Designing a minibinder for L-2,4-diaminobutyric acid acetyltransferase

The target is L-2,4-diaminobutyric acid acetyltransferase from Sphingobium: MQCTHFAESCIIAERDSAIAGWVSGYRPPSEPECFFVWQVAVAPAARGQRLGGRMIETLLDRPSSQGVTHLITTVTDDNAPSWALFEGLAKQWSTALAKSALFHRDTHFAGAHATEWLARIGPLPMTKAA

The starting binder is the first parent sequence: SLKEYLRELKELAYREFKRRQQKLLEEFMKALERQERTGDEEAVEEAYSLARKMRSADKAFEEIEEVFEKLLKQ

A model of the two together, with the target as the first chain:
Amino acid sequence: MQCTHFAESCIIAERDSAIAGWVSGYRPPSEPECFFVWQVAVAPAARGQRLGGRMIETLLDRPSSQGVTHLITTVTDDNAPSWALFEGLAKQWSTALAKSALFHRDTHFAGAHATEWLARIGPLPMTKAA
Amino acid sequence: SLKEYLRELKELAYREFKRRQQKLLEEFMKALERQERTGDEEAVEEAYSLARKMRSADKAFEEIEEVFEKLLKQ
């Protein structure tokens, strides 16, 4: 079940009148062809069912996502569940995941201390899953 | 330059917004865990309340980002 009352760019998944999952995001004004995912949360009992990816696909199928060609998000090196989710989506969609370091304003870290990555997945498949 | 300062302010706002959203997400996950452990309607209601707060914060940041983009194009 979906709930559109939260926003065109957010979704709640429900099971038995309880929340099973949550995705929040938006289309950045400077890059409206991109959908930026802020957060993905899956309740412990709902894990292992690809719910995170299914929620994101549902968001991308909404009319408000028309014209979106890429999914973007930020992920830290140590967030293996998030990497598995987004790498899995790129594989499922037969498309690329490109990473670039998201630099902190302070520049005293040399090289390998970039703590957050911008992940860009796309281009998205043009046809909806039937 | 002014544009450089505006970009720095936008980056700071983005980082502060992310930190606030991270804290709300942590509380949301605690509410989800209580929901699953207890089946308590109050935990379900708290989780929905936190989702509304996170959505409102997302919208507020989107509006702020629109202001920064307008100023950077002047």
């Amino acid at each position: 079940m979906q709930c559109t009352h939260f926003a065109e760019s957010c979704i709640i998944a429900e099971r038995d009148s309880a929340i099973a999952g949550w995705v929040s995001g938006y289309r950045p004004p400077s890059e409206p062809e991109c959908f930026f995912v802020w957060q993905v949360a899956v309740a412990p009992a709902a894990r292992g069912q690809r719910l995170g990816g299914r929620m994101i696909e549902t968001l991308l199928d909404r009319p408000s996502s028309q014209g979106v060609t890429h999914l973007i998000t930020t992920v830290t090196d140590d967030n293996a569940p998030s990497w598995a989710l987004f790498e899995g989506l790129a594989k499922q969609w037969s498309t690329a995941l490109a990473k670039s370091a998201l630099f902190h304003r302070d520049t005293h870290f040399a090289g390998a201390h970039a703590t957050e990555w911008l992940a860009r997945i796309g281009p998205l498949p043009m046809t909806k899953a039937a | 330059s002014l544009k450089e300062y505006l970009r720095e302010l936008k980056e700071l706002a983005y980082r502060e917004f992310k930190r606030r959203q991270q804290k709300l997400l942590e509380e949301f996950m605690k509410a989800l865990e209580r929901q699953e452990r207890t089946g308590d309607e109050e935990a379900v209601e708290e989780a929905y309340s936190l989702a509304r707060k996170m959505r409102s914060a997302d919208k507020a940041f989107e509006e702020i980002e629109e202001v920064f983009e307008k100023l950077l194009k002047q």

All structures and outcomes here are computed predictions rather than measurements, and real binding may differ.

Problem: What does F17A/Y48R/R55A/E62Q do to the starting binder?

Solution: Predicted affinity is about the same, and the parent sequence stays. In helix 1, Ala17 loses target Trp38. In helix 2, Arg48 and Ala55 give up some packing, but Arg48 forms a salt bridge with target Glu14, and Gln62 hydrogen-bonds to target Ser9. Gains and losses may cancel.

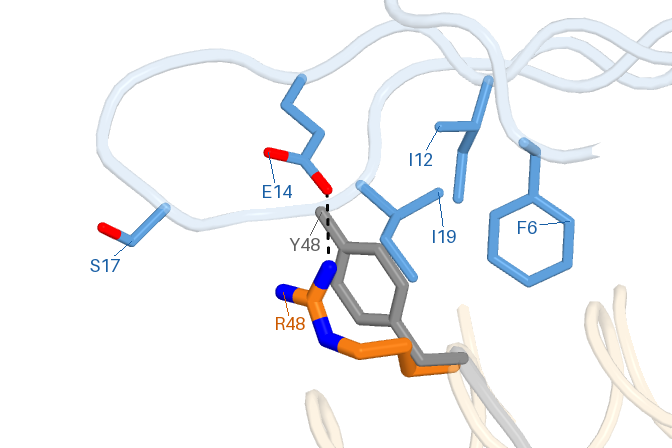
Y48R, with the old side chain gray, the new one orange, and target residues including Ile12, Glu14 and Ile19 blue. Only one of the repeated predictions is pictured each time, with dashes for its possible hydrogen bonds; a bond that most other predictions lack is treated as absent in the text.

Problem: How does L32F/R52W/E65K/E66Q fare?

Solution: Predicted affinity decreases sharply. In the parent sequence, Leu32 rests against target Ile19 and Ala43, Arg52 against target Phe6, and both glutamates against target Pro29. The variant cannot be placed reliably, so its contacts offer no explanation.

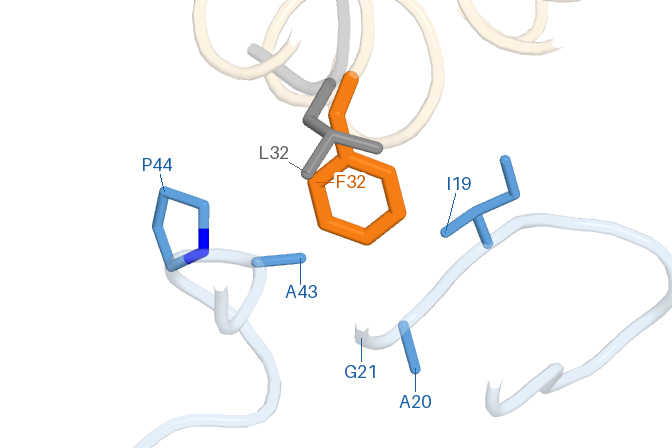
L32F, overlaid on the earlier pose, near target Ile19 and Ala43.

Problem: What happens with K18R, in helix 1?

Solution: The binder is predicted to bind more tightly and becomes the parent sequence. Arg18 keeps the lysine's hydrogen bond to target Thr74 and salt bridge with target Glu116. It also lies against target Trp38 and hydrogen-bonds to its backbone, probably because arginine's broad, flat tip can reach several partners at once.

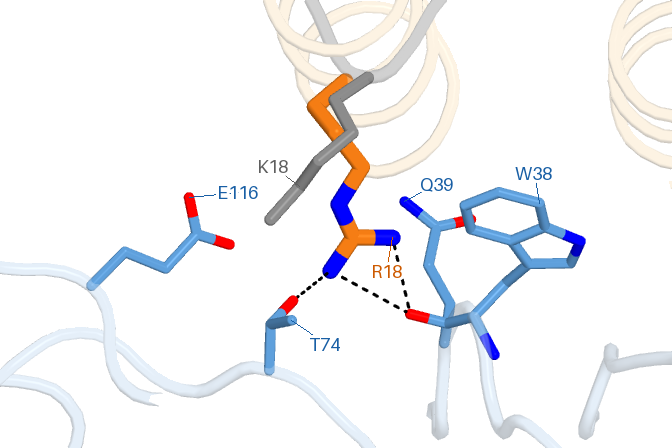
K18R beside target Trp38, Thr74 and Glu116.

Problem: What follows from Y14F/F28H/D58E/E69D?

Solution: This round is predicted to be very harmful, and it yields no trustworthy pose. Phe14 lacks the hydroxyl that bonded to target Thr74, while His28 brings polarity to a position that faced target Ile19, Trp22 and Ala41. Either could matter, as could lengthening Asp58, which bonded to target Ser24.

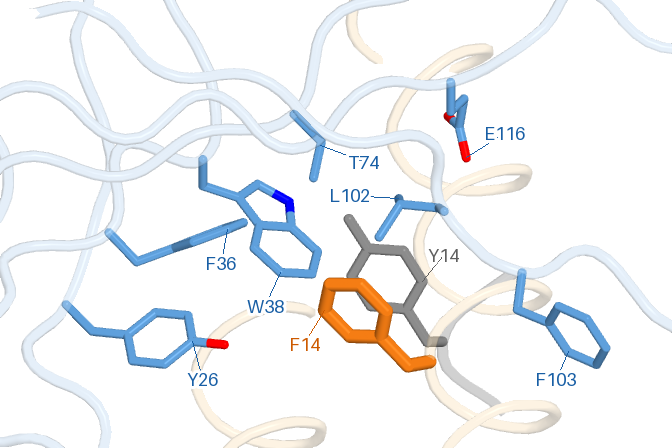
Y14F among target Trp38, Thr74, Leu102 and Phe103.

Problem: What is the effect of K10R/F17H/V44T/E65M?

Solution: Predicted affinity increases, and all four edits join the parent sequence. His17 still lies against target Trp38, and Thr44, in helix 2, meets target Ile19 where valine met Ala18. Arg10 makes no lasting contact, and Met65 gives up a hydrogen bond to target Tyr26. Binder Glu11 newly reaches target Phe109, but the contacts do not clearly explain the gain.

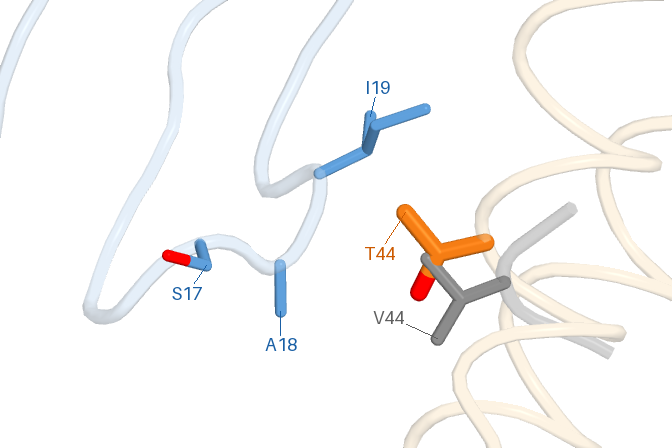
V44T next to target Ser17, Ala18 and Ile19.

Problem: How does the binder respond to Q21M/L25R/Y48N/E66M?

Solution: It is predicted to bind far more weakly. The small Asn48 loses the tyrosine's contact with target Ile12 and hydrogen bond to target Glu14. Arg25 trades packing against target Gln39 for a bond to the target's Val40 backbone, and Met66 only grazes target Pro29. Reduced packing may be responsible.

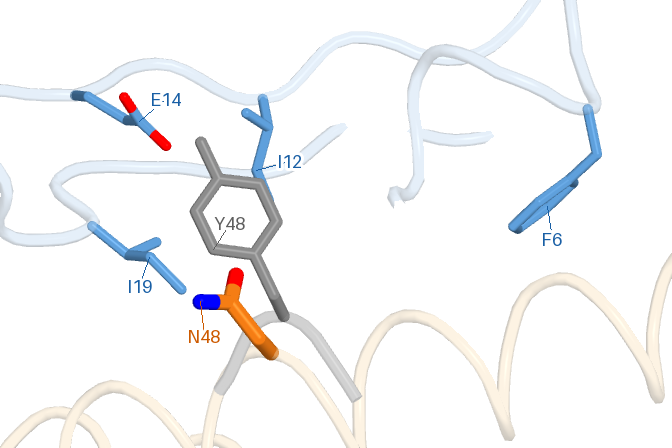
Y48N facing target Phe6, Ile12, Glu14 and Ile19.

Problem: What comes of R18H/R19T/L25H/R55V?

Solution: Predicted affinity decreases greatly. His18 still touches target Trp38 but loses the hydrogen bonds to its backbone and to target Thr74, plausibly for lack of reach. His25 and Val55 both keep contact with the target and Thr19 stays clear of it, making position 18 a likely but unproven cause.

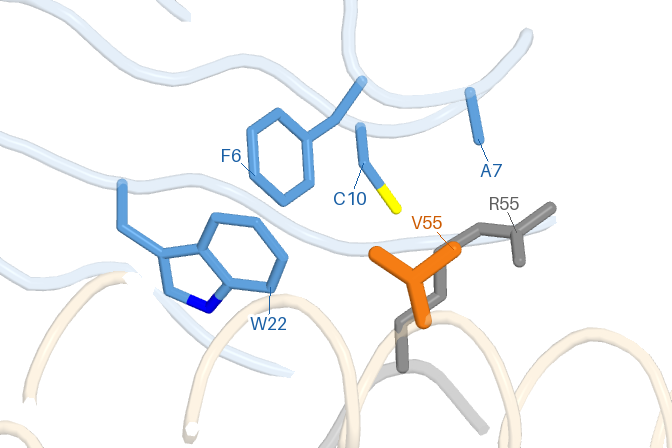
R55V near target Phe6, Ala7, Cys10 and Trp22.

Problem: What does Y14W do alone?

Solution: This helix 1 edit is predicted to be harmful. Trp14 meets target Phe36, Trp38 and Thr74, but loses the Thr74 hydrogen bond and leaves target Leu102 and Phe103. Binder Arg18 also loses its backbone bond, suggesting that the larger ring disturbs its neighbours.

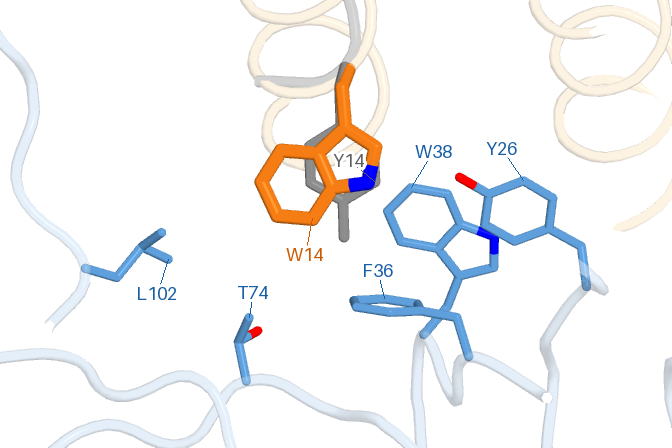
Y14W near target Phe36, Trp38 and Thr74, with the old binder overlaid on the new pose.

Problem: How does Q22Y/L25W/E62L/E66W turn out?

Solution: Much weaker binding is predicted. Leu62 loses the glutamate's hydrogen bond to target Trp38 and its contact with target Tyr26. Trp25 and Trp66 keep their predecessors' partners, but the binder shifts and its Tyr14 no longer bonds to target Thr74. Added bulk and lost polarity may both contribute.

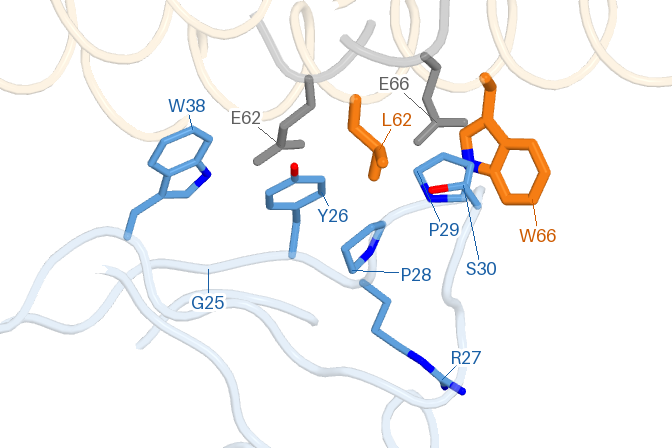
E62L/E66W beside target Tyr26, Pro29 and Trp38.

Problem: What does the charge reversal E8R do?

Solution: It is predicted to be harmless but no help, so the parent sequence stays. Glu8, in helix 1, only brushes target His108, and Arg8 only brushes target His108 and Phe109. Charge seems to matter little at this edge.

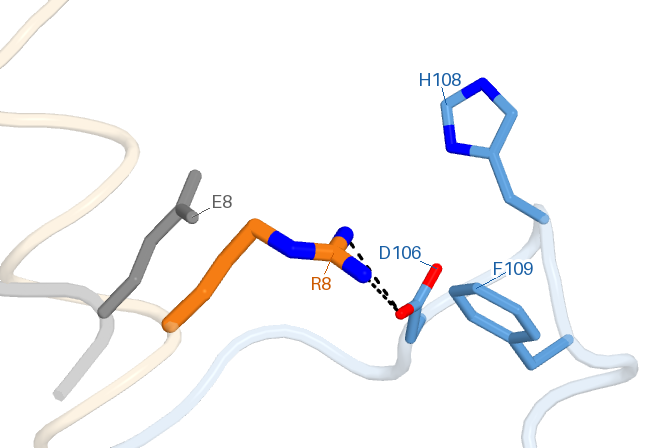
E8R near target Asp106, His108 and Phe109.

Problem: What about E62I, in helix 2?

Solution: Predicted affinity decreases steeply. Ile62 still touches target Tyr26 but loses both packing and hydrogen bonding with target Trp38, while binder Tyr14 loses its bond to target Thr74. Since glutamine was tolerated in the first round, this position may need hydrogen bonding more than charge.

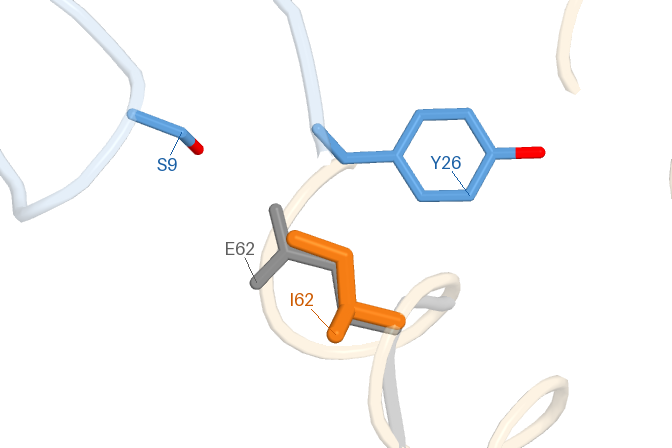
E62I near target Ser9 and Tyr26, with the old binder overlaid on the new pose.

Problem: Where does E8I/E11R/F28M/A51F lead?

Solution: The variant is predicted to bind more weakly. Met28 keeps target Trp22 but loses target Ala41, and Arg11 loses target Phe109. The larger Phe51 reaches target Ile12, yet binder Thr44 parts from target Ile19, perhaps through crowding.

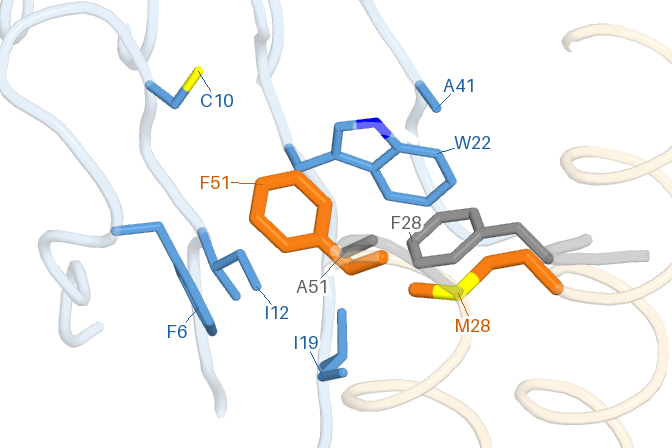
F28M/A51F around target Phe6, Ile12, Trp22 and Ala41.

Problem: What results from R15G/E36A/M54Y/D58N?

Solution: The set is predicted to be very harmful. Tyr54 and Asn58 add contacts with target Gln39, but Gly15 leaves target Phe103 and His113, and Ala36 lets go of target Pro44 and Ala45. These helix 1 losses may outweigh the gains, and glycine may also loosen the helix.

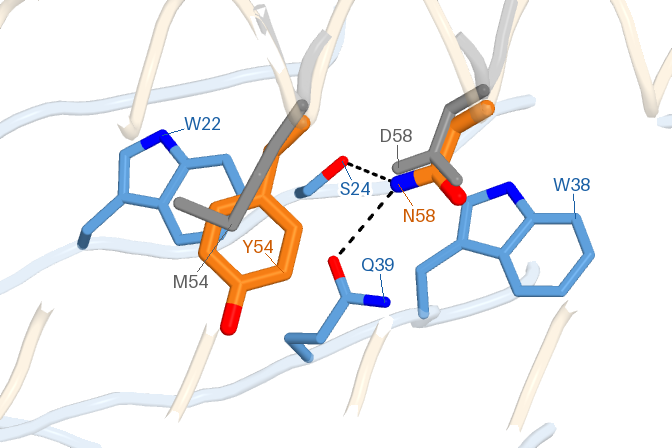
M54Y/D58N beside target Trp22, Ser24, Trp38 and Gln39.

Problem: How does R15I/H17N/R18K/A51N compare with the parent sequence?

Solution: It is predicted to bind much more weakly. Lys18 keeps the bond to target Thr74, but both it and Asn17 lose hold of target Trp38, consistent with arginine's earlier benefit. Ile15 changes partners and polar Asn51 loses target Phe6, so the cost may be shared.

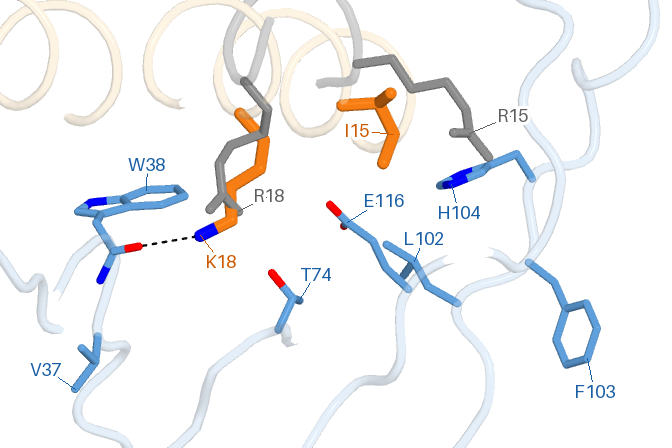
R15I/R18K among target Trp38, Thr74, Leu102 and His104.

Problem: What does E8K/Y14I/A51G/F61W bring?

Solution: A large decrease in affinity is predicted. Ile14 and Trp61 both touch target Trp38, but Ile14 loses target Thr74, Leu102 and Phe103. Gly51 leaves target Phe6 and scarcely meets target Trp22. The smaller residues probably leave gaps.

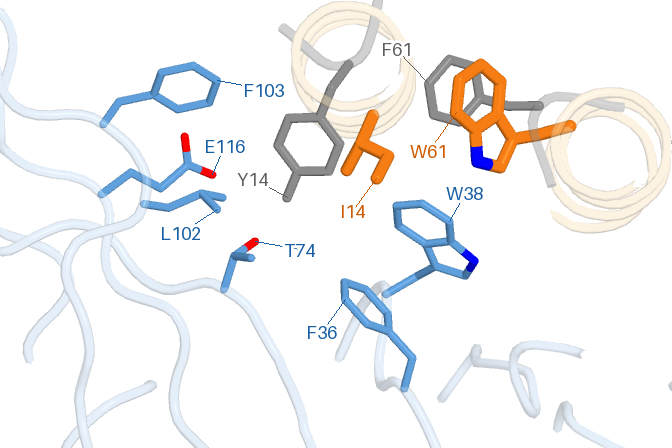
Y14I/F61W near target Trp38, Thr74 and Phe103.

Problem: What happens with E11A/L12E/R19K/F28W?

Solution: Predicted affinity decreases. Trp28 keeps the phenylalanine's partners, target Trp22 and Ala41, and Lys19 stays off the interface. Ala11 and Glu12 both lose target Phe109, whose ring probably suits the nonpolar Leu12 better than its charged replacement.

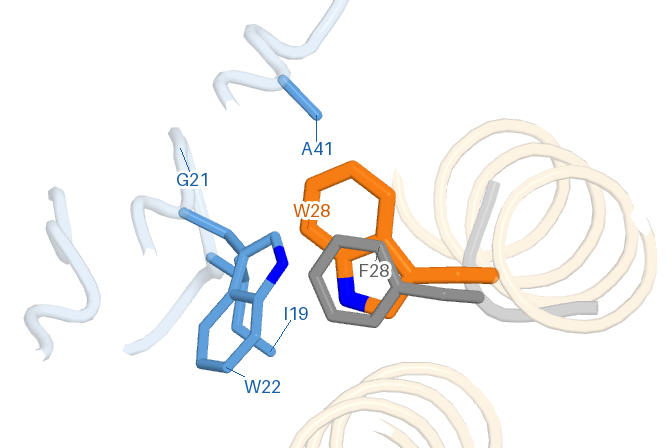
F28W beside target Ile19, Trp22 and Ala41.

The best design carries K10R/F17H/K18R/V44T/E65M and is predicted to bind far more tightly than the start: SLKEYLRELRELAYREHRRRQQKLLEEFMKALERQERTGDEEATEEAYSLARKMRSADKAFEEIMEVFEKLLKQ

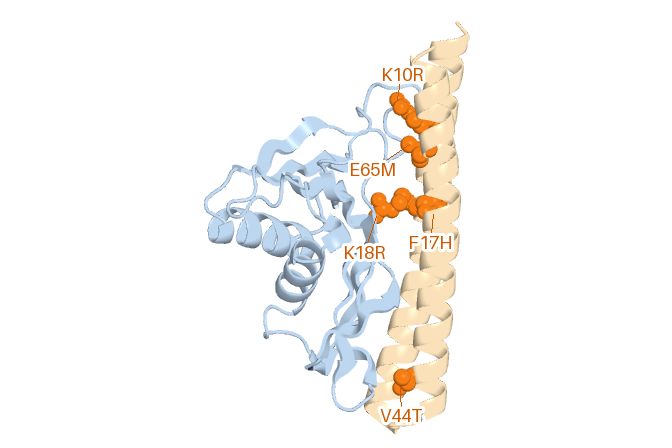
The final complex, with the target pale blue, the binder pale orange and the changed side chains as orange spheres.

The predictions favor a binder that surrounds target Trp38 with side chains that both pack and hydrogen-bond. Single edits give the firmest evidence: tyrosine at binder position 14, bonding to target Thr74; arginine at 18, reaching the Trp38 backbone; and glutamate at 62, where glutamine may also serve.

Grouped edits suggest, less firmly, keeping binder Phe28, Leu32 and Ala51 against the nonpolar patch around target Phe6, Ile19 and Trp22. They also support binder Glu11, Leu12 and Arg15 beside the target loop bearing Phe103 and Phe109, and binder Glu36 beside target Ala45. The predictions disfavor tryptophan at binder position 14, shorter side chains at 18 and nonpolar ones at 62, and they caution against glycine where either helix meets the target.